# Designing a nanobody against a Listeria BRCT domain

The surface this nanobody covers is built from short strands, a neighbouring helix and nearby loops, with isoleucines and methionines lying among acidic side chains. It belongs to a BRCT domain-containing protein from Listeria.

Target sequence: MAGEIICFTGKSRFIQSSMQEIAIINGAKISNNIQSSTTMLVVGEDAGSKLDKAQEKEIIIISDDEFMEMVGDNIIS

Starting nanobody: QVQLQESGGGLVQAGGSLRLSCAASERTDNFALMGWFRQGPGKEREFAAAIFWLNGKTYYADSVKGRFTISRDNDKNTVYLQMNSLKPDDTAVYYCAASRTSLGGTYDRQGLYSYWGQGTQVTVSS

Co-folded model of the target and the binder:
Amino acid sequence: MAGEIICFTGKSRFIQSSMQEIAIINGAKISNNIQSSTTMLVVGEDAGSKLDKAQEKEIIIISDDEFMEMVGDNIIS
Amino acid sequence: QVQLQESGGGLVQAGGSLRLSCAASERTDNFALMGWFRQGPGKEREFAAAIFWLNGKTYYADSVKGRFTISRDNDKNTVYLQMNSLKPDDTAVYYCAASRTSLGGTYDRQGLYSYWGQGTQVTVSS
Repeated sequence: MAGEIICFTGKSRFIQSSMQEIAIINGAKISNNIQSSTTMLVVGEDAGSKLDKAQEKEIIIISDDEFMEMVGDNIIS
Repeated sequence: QVQLQESGGGLVQAGGSLRLSCAASERTDNFALMGWFRQGPGKEREFAAAIFWLNGKTYYADSVKGRFTISRDNDKNTVYLQMNSLKPDDTAVYYCAASRTSLGGTYDRQGLYSYWGQGTQVTVSS
């Protein structure tokens, strides 16, 4: 996760602040909005205008479930 | 413009092996998924294999599982498909595809992938 600048959006079965803390522990920074520095968008349900912006800027988009799967190996271990 | 270039296709006897390569014109870490689809004679294009770029998790169609292996080389912006124990039914045009989006469980959907190669022919003779 080092070097990633991650924006979270949409309704998730995970607590957003917890996902943000996990990202920070894994070396990422948090972006509250899609900006030129944003490298990744993590989406839940009903993601709204941030999804559109990420697609326009060709930012990597993954689901909240995929984010948690990717980092969950690190947290559990 | 993103360009994907397949190579490594050809004619091989049943039981043989081939390795396909797909080189991307951009850094492959700008994609969430890369994968391979194939279209046999008179058939619709079908999913073969994919790799989630961020953690390297791989996915396979049941028809190729255990015989095909997808892998990557980040330094060369290249994804590979190692095809072993080839059968005549594996005869197809193989297409490389990429997406900047991965939405869990959708890796086998053609519509997810925005970038496609022109294809490379694989022919397996009996």

Residues are numbered sequentially along each chain, not by an antibody scheme. All structures and binding effects here are model predictions, so experiments could show something different.

At the start, the binder's CDR3 pairs its backbone with target I61 and S63, while its R100 forms a salt bridge with target E58. In CDR2, F52 and L54 lie against a greasy patch around target I62, and K57 pairs with target E69. Each variant edits the running best, initially this design, and is compared with it.

## Variant 1

Q: Weaker or stronger: the binder with G104N?

A: Stronger, as predicted. This CDR3 glycine offers only a backbone hydrogen bond to target E66. Asparagine instead hydrogen-bonds to target S63 and D65 and rests against D65, so a short polar side chain seems to suit this spot. G104N is carried forward.

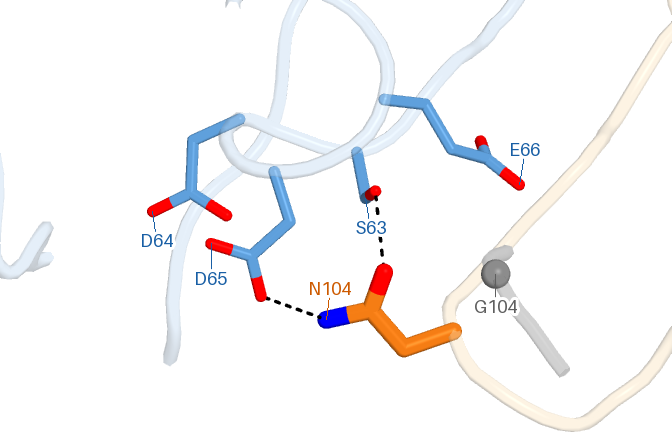
G104N beside target S63, D64, D65 and E66, with the old side chain gray, the new one orange and target residues blue. Throughout, dashed lines are the polar contacts of just the one model drawn; the description keeps to bonds found in a majority of the models.

## Variant 2

Q: Should I expect D29E+N55H+T101S to boost binding?

A: No, a steep decline is predicted. Beforehand, binder D29 grazes target I60, N55 skims the target helix, and T101 sits against target I61. The variant has no reliable docked arrangement, and no single edit can be blamed.

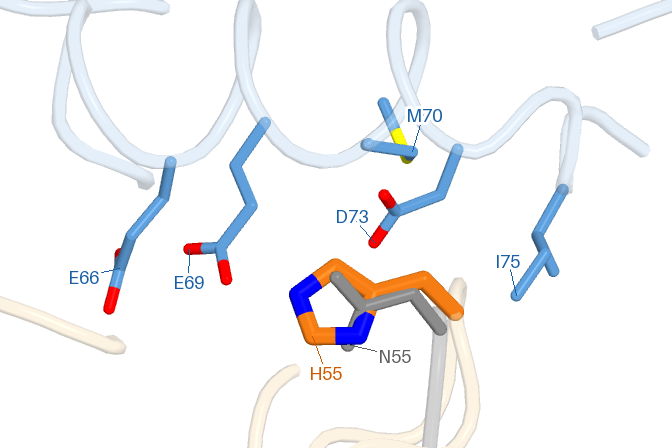
N55H near target E66, E69, M70, D73 and I75.

## Variant 3

Q: How does D29S+L54F+S102F affect affinity for the target?

A: Predicted affinity barely moves. S29 stays marginal, and F54 keeps target M70 while trading I62 for M40 and I60. F102 replaces a hydrogen bond to target E66 with packing but retains the backbone pairing, which may explain the tolerance. The running best is unchanged.

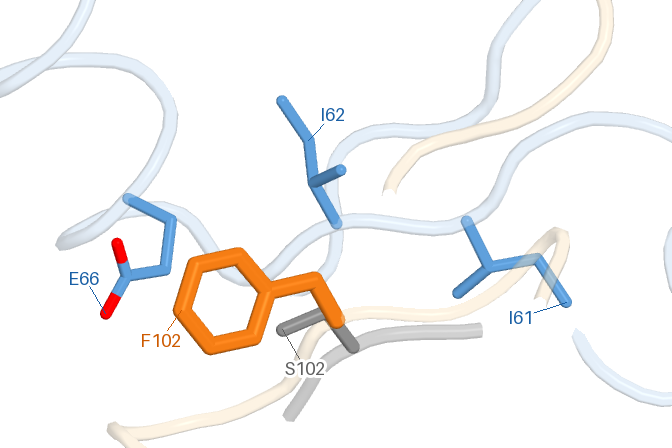
S102F with target I61, I62 and E66.

## Variant 4

Q: Is the binder with D108G weaker or stronger?

A: Neither, in the model. This CDR3 position makes no lasting contact with the target as aspartate or glycine. The edit is not kept.

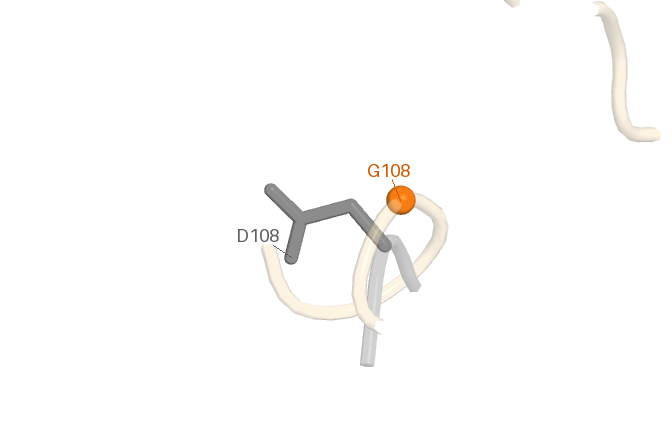
D108G, with no target residue close enough to draw.

## Variant 5

Q: Should I expect L103S to boost binding?

A: No, expect a large decline. Binder L103 only brushes target V43, S63 and E66, yet with serine the model cannot place the binder confidently. Such light contacts do not explain the loss, though leucine may help shape CDR3.

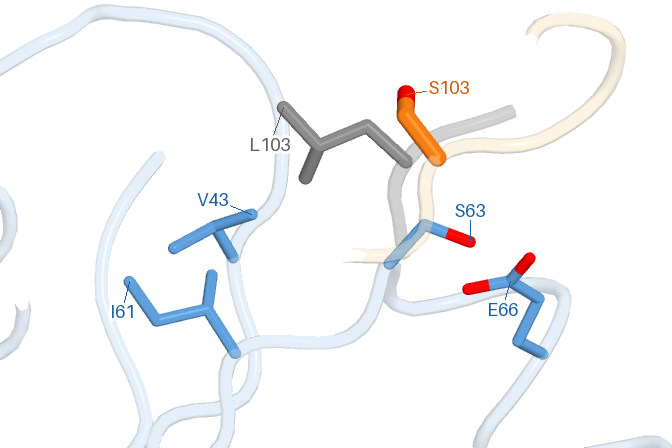
L103S near target V43, I61, S63 and E66.

## Variant 6

Q: What is the effect of F52I on affinity?

A: Computed affinity decreases. The CDR2 phenylalanine lies against target I62 and E66, whereas isoleucine keeps only E66. The smaller, branched side chain apparently cannot reach as far across the hydrophobic patch.

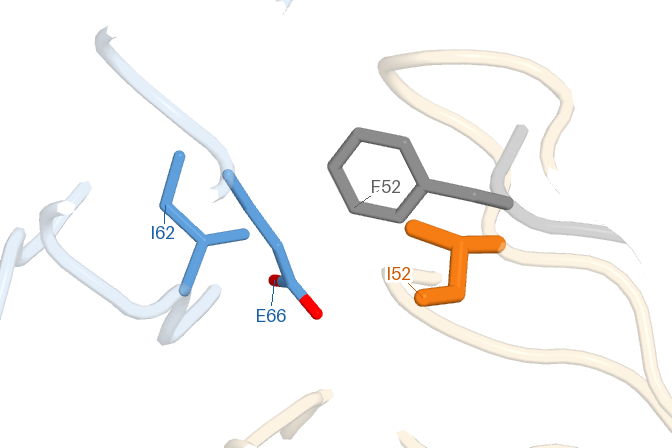
F52I against target I62 and E66.

## Variant 7

Q: Weaker or stronger: the binder with D29F+N55P+L103R?

A: Much weaker, by prediction. All three original residues touch the target only lightly, but the variant yields no trustworthy complex. Losing binder L103 is a plausible cause given variant 5, although proline could also distort CDR2.

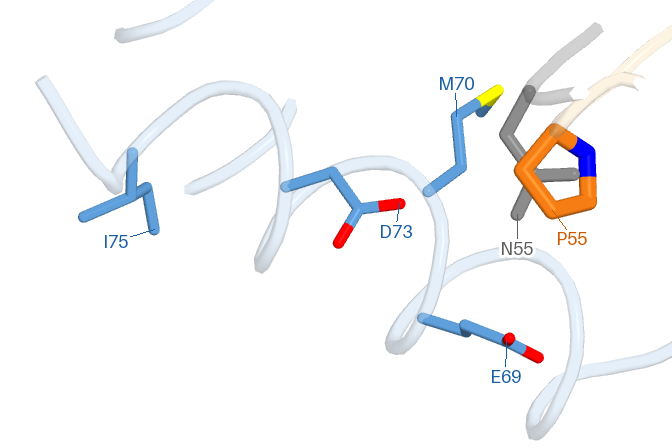
N55P near target E69, M70, D73 and I75.

## Variant 8

Q: Should I expect N30R+W53Y+K57R to boost binding?

A: Yes, a boost is predicted. In CDR1, N30 barely reaches target I60, whereas R30 forms a salt bridge with target E4. In CDR2, W53 has no stable contact, but Y53 hydrogen-bonds to E4 and lies on I60. Binder R57 keeps the salt bridge to target E69 and adds packing there.

Meanwhile, binder L54 shifts from target I62 to M40, and N104 stops packing on target D65. Engaging E4 plausibly helps, but the credit belongs to the set, and all three edits are carried forward.

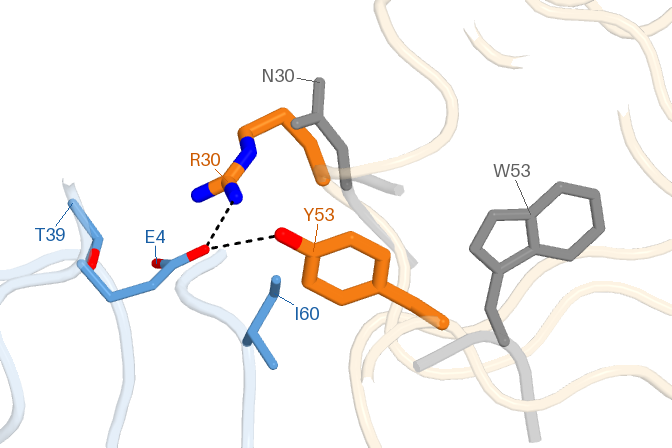
N30R and W53Y with target E4, T39 and I60.

## Variant 9

Q: How does N55I affect affinity?

A: The model shows no discernible effect. Either side chain at this CDR2 position rests on target M70. Binder Y53 loses target E4 and I60, and L54 loses M40, so the contacts do not explain the even result. N55 stays.

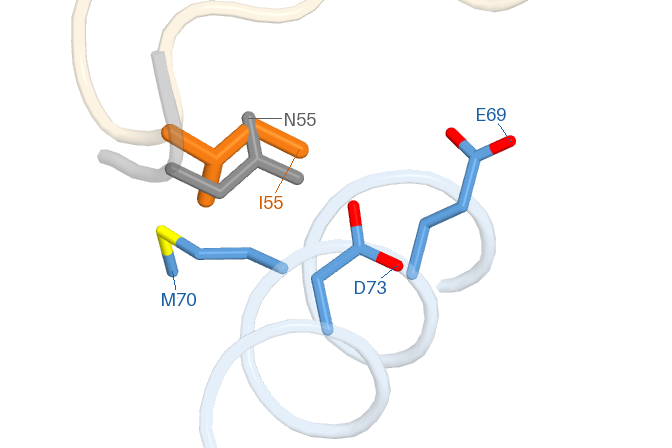
N55I beside target E69, M70 and D73.

## Variant 10

Q: Is the binder with A32I weaker or stronger?

A: It is predicted to be weaker. The CDR1 alanine skims target I60, I61 and I62, while isoleucine presses on I60. Binder F52 and R57 gain contacts with the target helix, but binder N104 and Y115 lose hydrogen bonds to target D65 and E58. The added bulk may nudge the binder out of position.

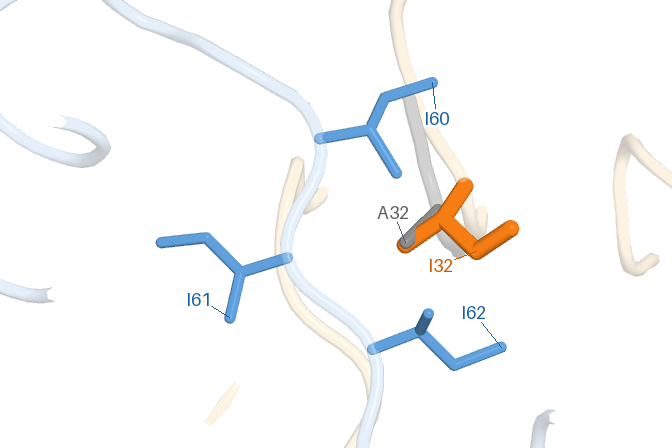
A32I over target I60, I61 and I62.

## Variant 11

Q: Should I expect R30K+F52Y+L54I to boost binding?

A: No, the model gives a sharp decline. Though still positive, K30 loses the salt bridge to target E4. Y52 gains a hydrogen bond to target E66 and packing on M70 but leaves I62, and I54 adds target M1. The lost E4 and I62 contacts are both suspects.

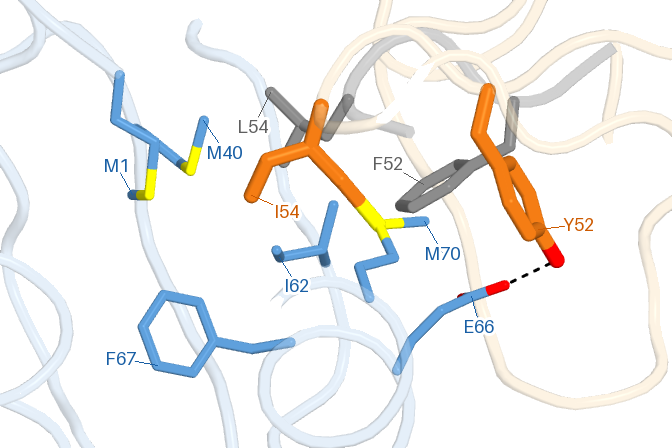
L54I and F52Y among target M1, M40, I62, E66, F67 and M70.

## Variant 12

Q: What does Y53R do to affinity?

A: Predicted affinity drops a long way. Arginine stays on target I60 and turns the hydrogen bond with target E4 into a salt bridge, but binder R30 loses its own bridge to E4. Hydrogen bonds from binder R100 to the target E58 backbone and from N104 to target D65 also go. The neighbouring arginines may compete for one carboxylate.

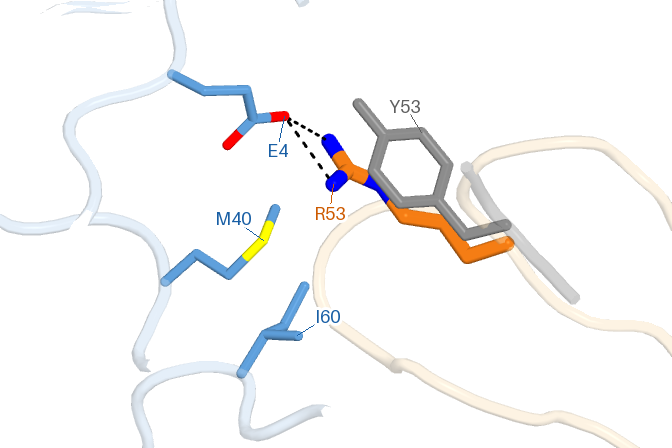
Y53R with target E4, M40 and I60.

## Variant 13

Q: Weaker or stronger: the binder with R30Y?

A: Far weaker, as modelled. Tyrosine cannot replace the salt bridge to target E4, and no dependable binding arrangement emerges. This single edit suggests that arginine's charge and reach matter here.

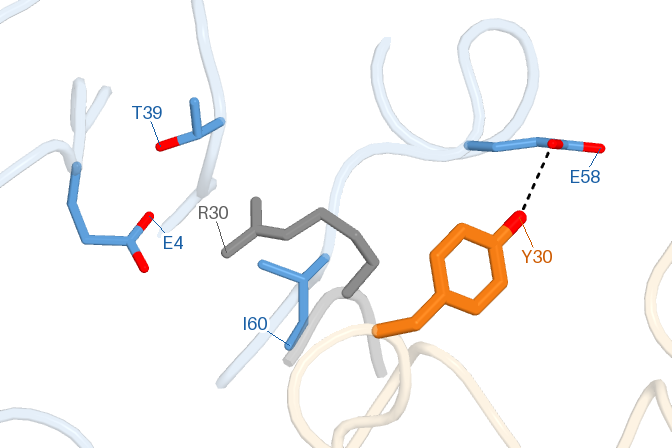
R30Y near target E4, T39, E58 and I60.

## Variant 14

Q: Should I expect R100F to boost binding?

A: No, expect a decline. Phenylalanine preserves the backbone pairing with target I61 and still leans on E58. It gives up the salt bridge and hydrogen bond to E58 and the packing on target I59, while binder Y53 loses its bond to target E4. A ring seems a poor substitute for charge at this acidic edge.

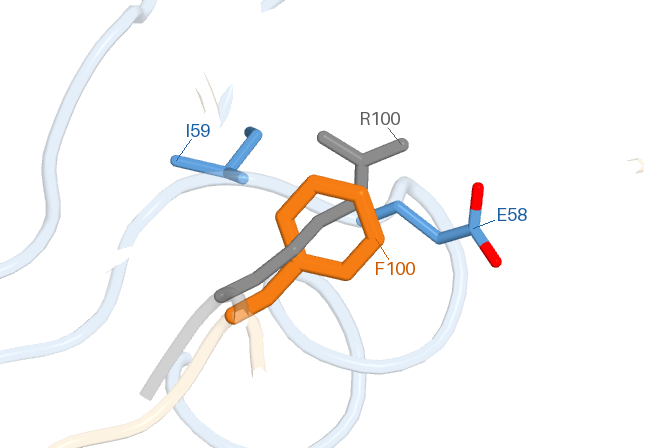
R100F beside target E58 and I59.

## Variant 15

Q: How does T101N+L103F+Y115G affect affinity?

A: Computed affinity falls steeply. N101 stays on target I61, but F103 loses leucine's packing on target S63, and G115 drops the hydrogen bond to target E58. Binder S102 loses its backbone bond to S63, and binder E26 comes near the like-charged E58. CDR3 appears to loosen, with no one edit isolated.

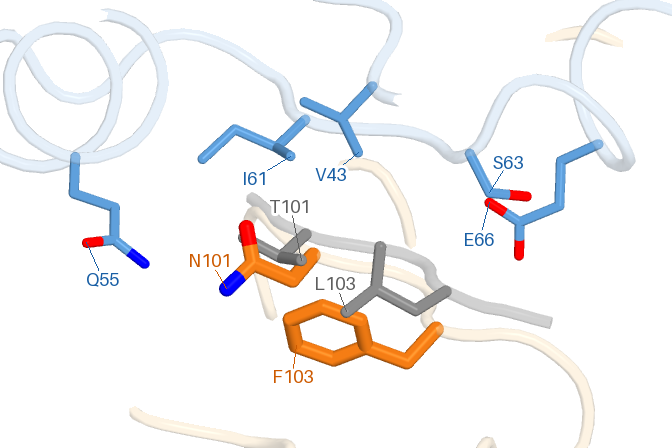
L103F and T101N with target V43, Q55, I61, S63 and E66.

## Variant 16

Q: Is the binder with Y53H+N55V+S102V weaker or stronger?

A: The prediction is much weaker. H53 loses target E4 and I60, while V55 stays on target M70. V102 keeps the backbone pairing but swaps its hydrogen bond to target E66 for packing on I62 and E66. Binder R30 also lets go of E4, and Y115 of E58, probably outweighing a new bridge from R57 to target D73.

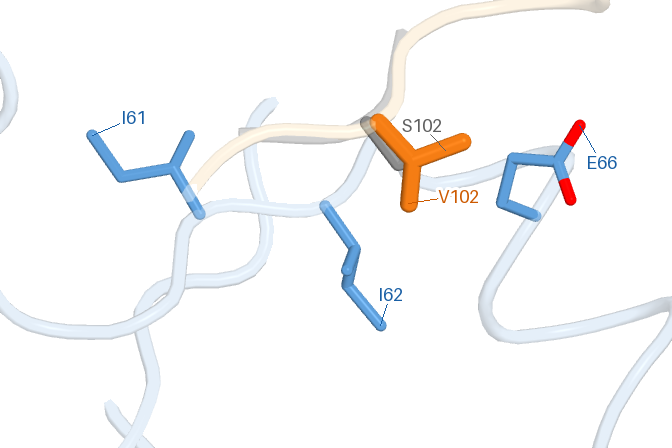
S102V with target I61, I62 and E66.

## Variant 17

Q: Should I expect F52Y+Y53H+N104R to boost binding?

A: No, a large decline is predicted. Y52 hydrogen-bonds to target E66 and reaches M70 but again leaves I62. H53 keeps target E4 but loses I60, and R104 converts a hydrogen bond with target D65 into a salt bridge. Binder Y115 also loses target E58. The new polar contacts may not repay the lost hydrophobic packing.

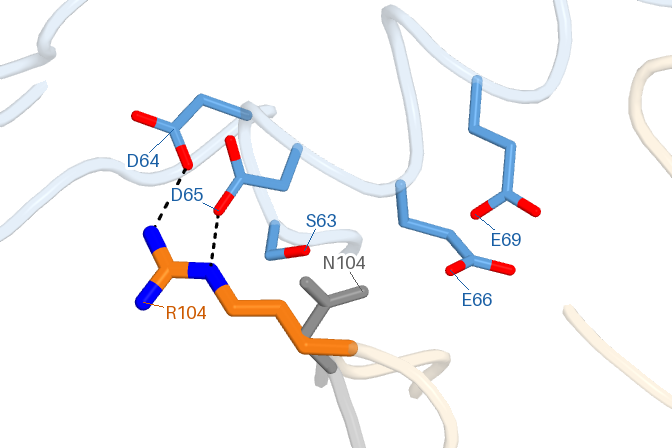
N104R near target S63, D64, D65, E66 and E69.

## Variant 18

Q: What is the effect of L54N on affinity?

A: Predicted affinity increases. The CDR2 leucine lies on target M40 and M70, whereas asparagine only grazes target M1. Binder N55 also leaves M70, but F52 gains it, and Y53 gains packing on target E4 and M40. Withdrawing leucine may let these rings settle more closely. L54N is carried forward.

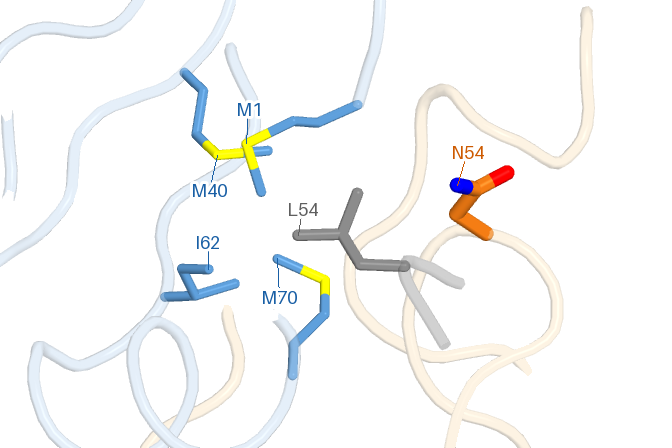
L54N near target M1, M40, I62 and M70.

## Variant 19

Q: Weaker or stronger: the binder with F52H+Y53Q+Y115R?

A: Far weaker, according to the model. H52 hydrogen-bonds to target E66 but abandons I62 and M70, and Q53 loses all of tyrosine's steady contacts. R115 turns a hydrogen bond with target E58 into a salt bridge, while binder R57 loses target D73. Uncovering the hydrophobic patch is a likely cost.

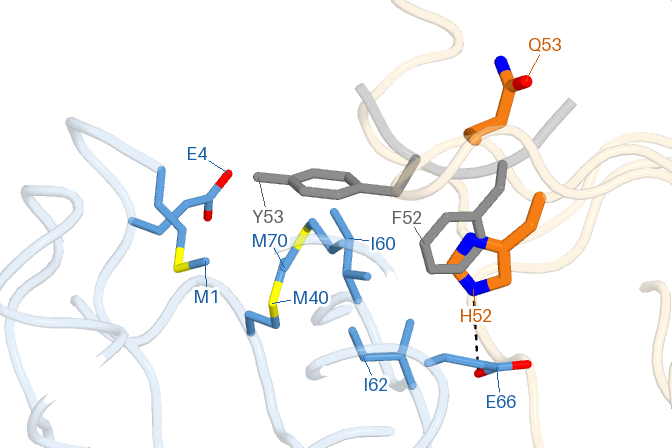
Y53Q and F52H among target M1, E4, M40, I60, I62, E66 and M70.

## The final design

Variant 18 is the overall best, carrying N30R+W53Y+L54N+K57R+G104N. It is predicted to bind far better than the starting design, with a confidently modelled interface.

Final sequence: QVQLQESGGGLVQAGGSLRLSCAASERTDRFALMGWFRQGPGKEREFAAAIFYNNGRTYYADSVKGRFTISRDNDKNTVYLQMNSLKPDDTAVYYCAASRTSLNGTYDRQGLYSYWGQGTQVTVSS

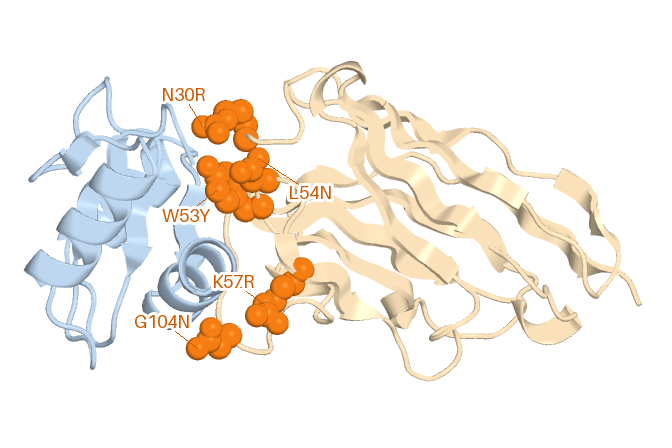
The whole final complex, with the target pale blue, the binder pale orange and side chains that differ from the start as orange spheres.

## What this target wants

The predictions favor aromatic cover for the hydrophobic patch: binder F52 on target I62 and M70, and binder Y53 on target M40 and I60 with a hydrogen bond to E4. Beside them, asparagine does better than leucine at binder position 54.

Around the acidic rim, they favor binder R30 facing target E4 and R100 facing target E58. Binder R57 pairs with target E69 and D73, and Y115 with E58, though neither is tested alone. In CDR3, the favored design pairs the backbone of R100 and S102 with target I61 and S63, keeps L103, and offers N104 to target S63 and D65.

The predictions argue against enlarging binder A32 or replacing R30, F52, Y53, R100 or L103 with the alternatives tried, some of them only in combination. Avoid adding charge merely because the target is acidic: a new salt bridge can accompany weaker predicted binding when established contacts are lost.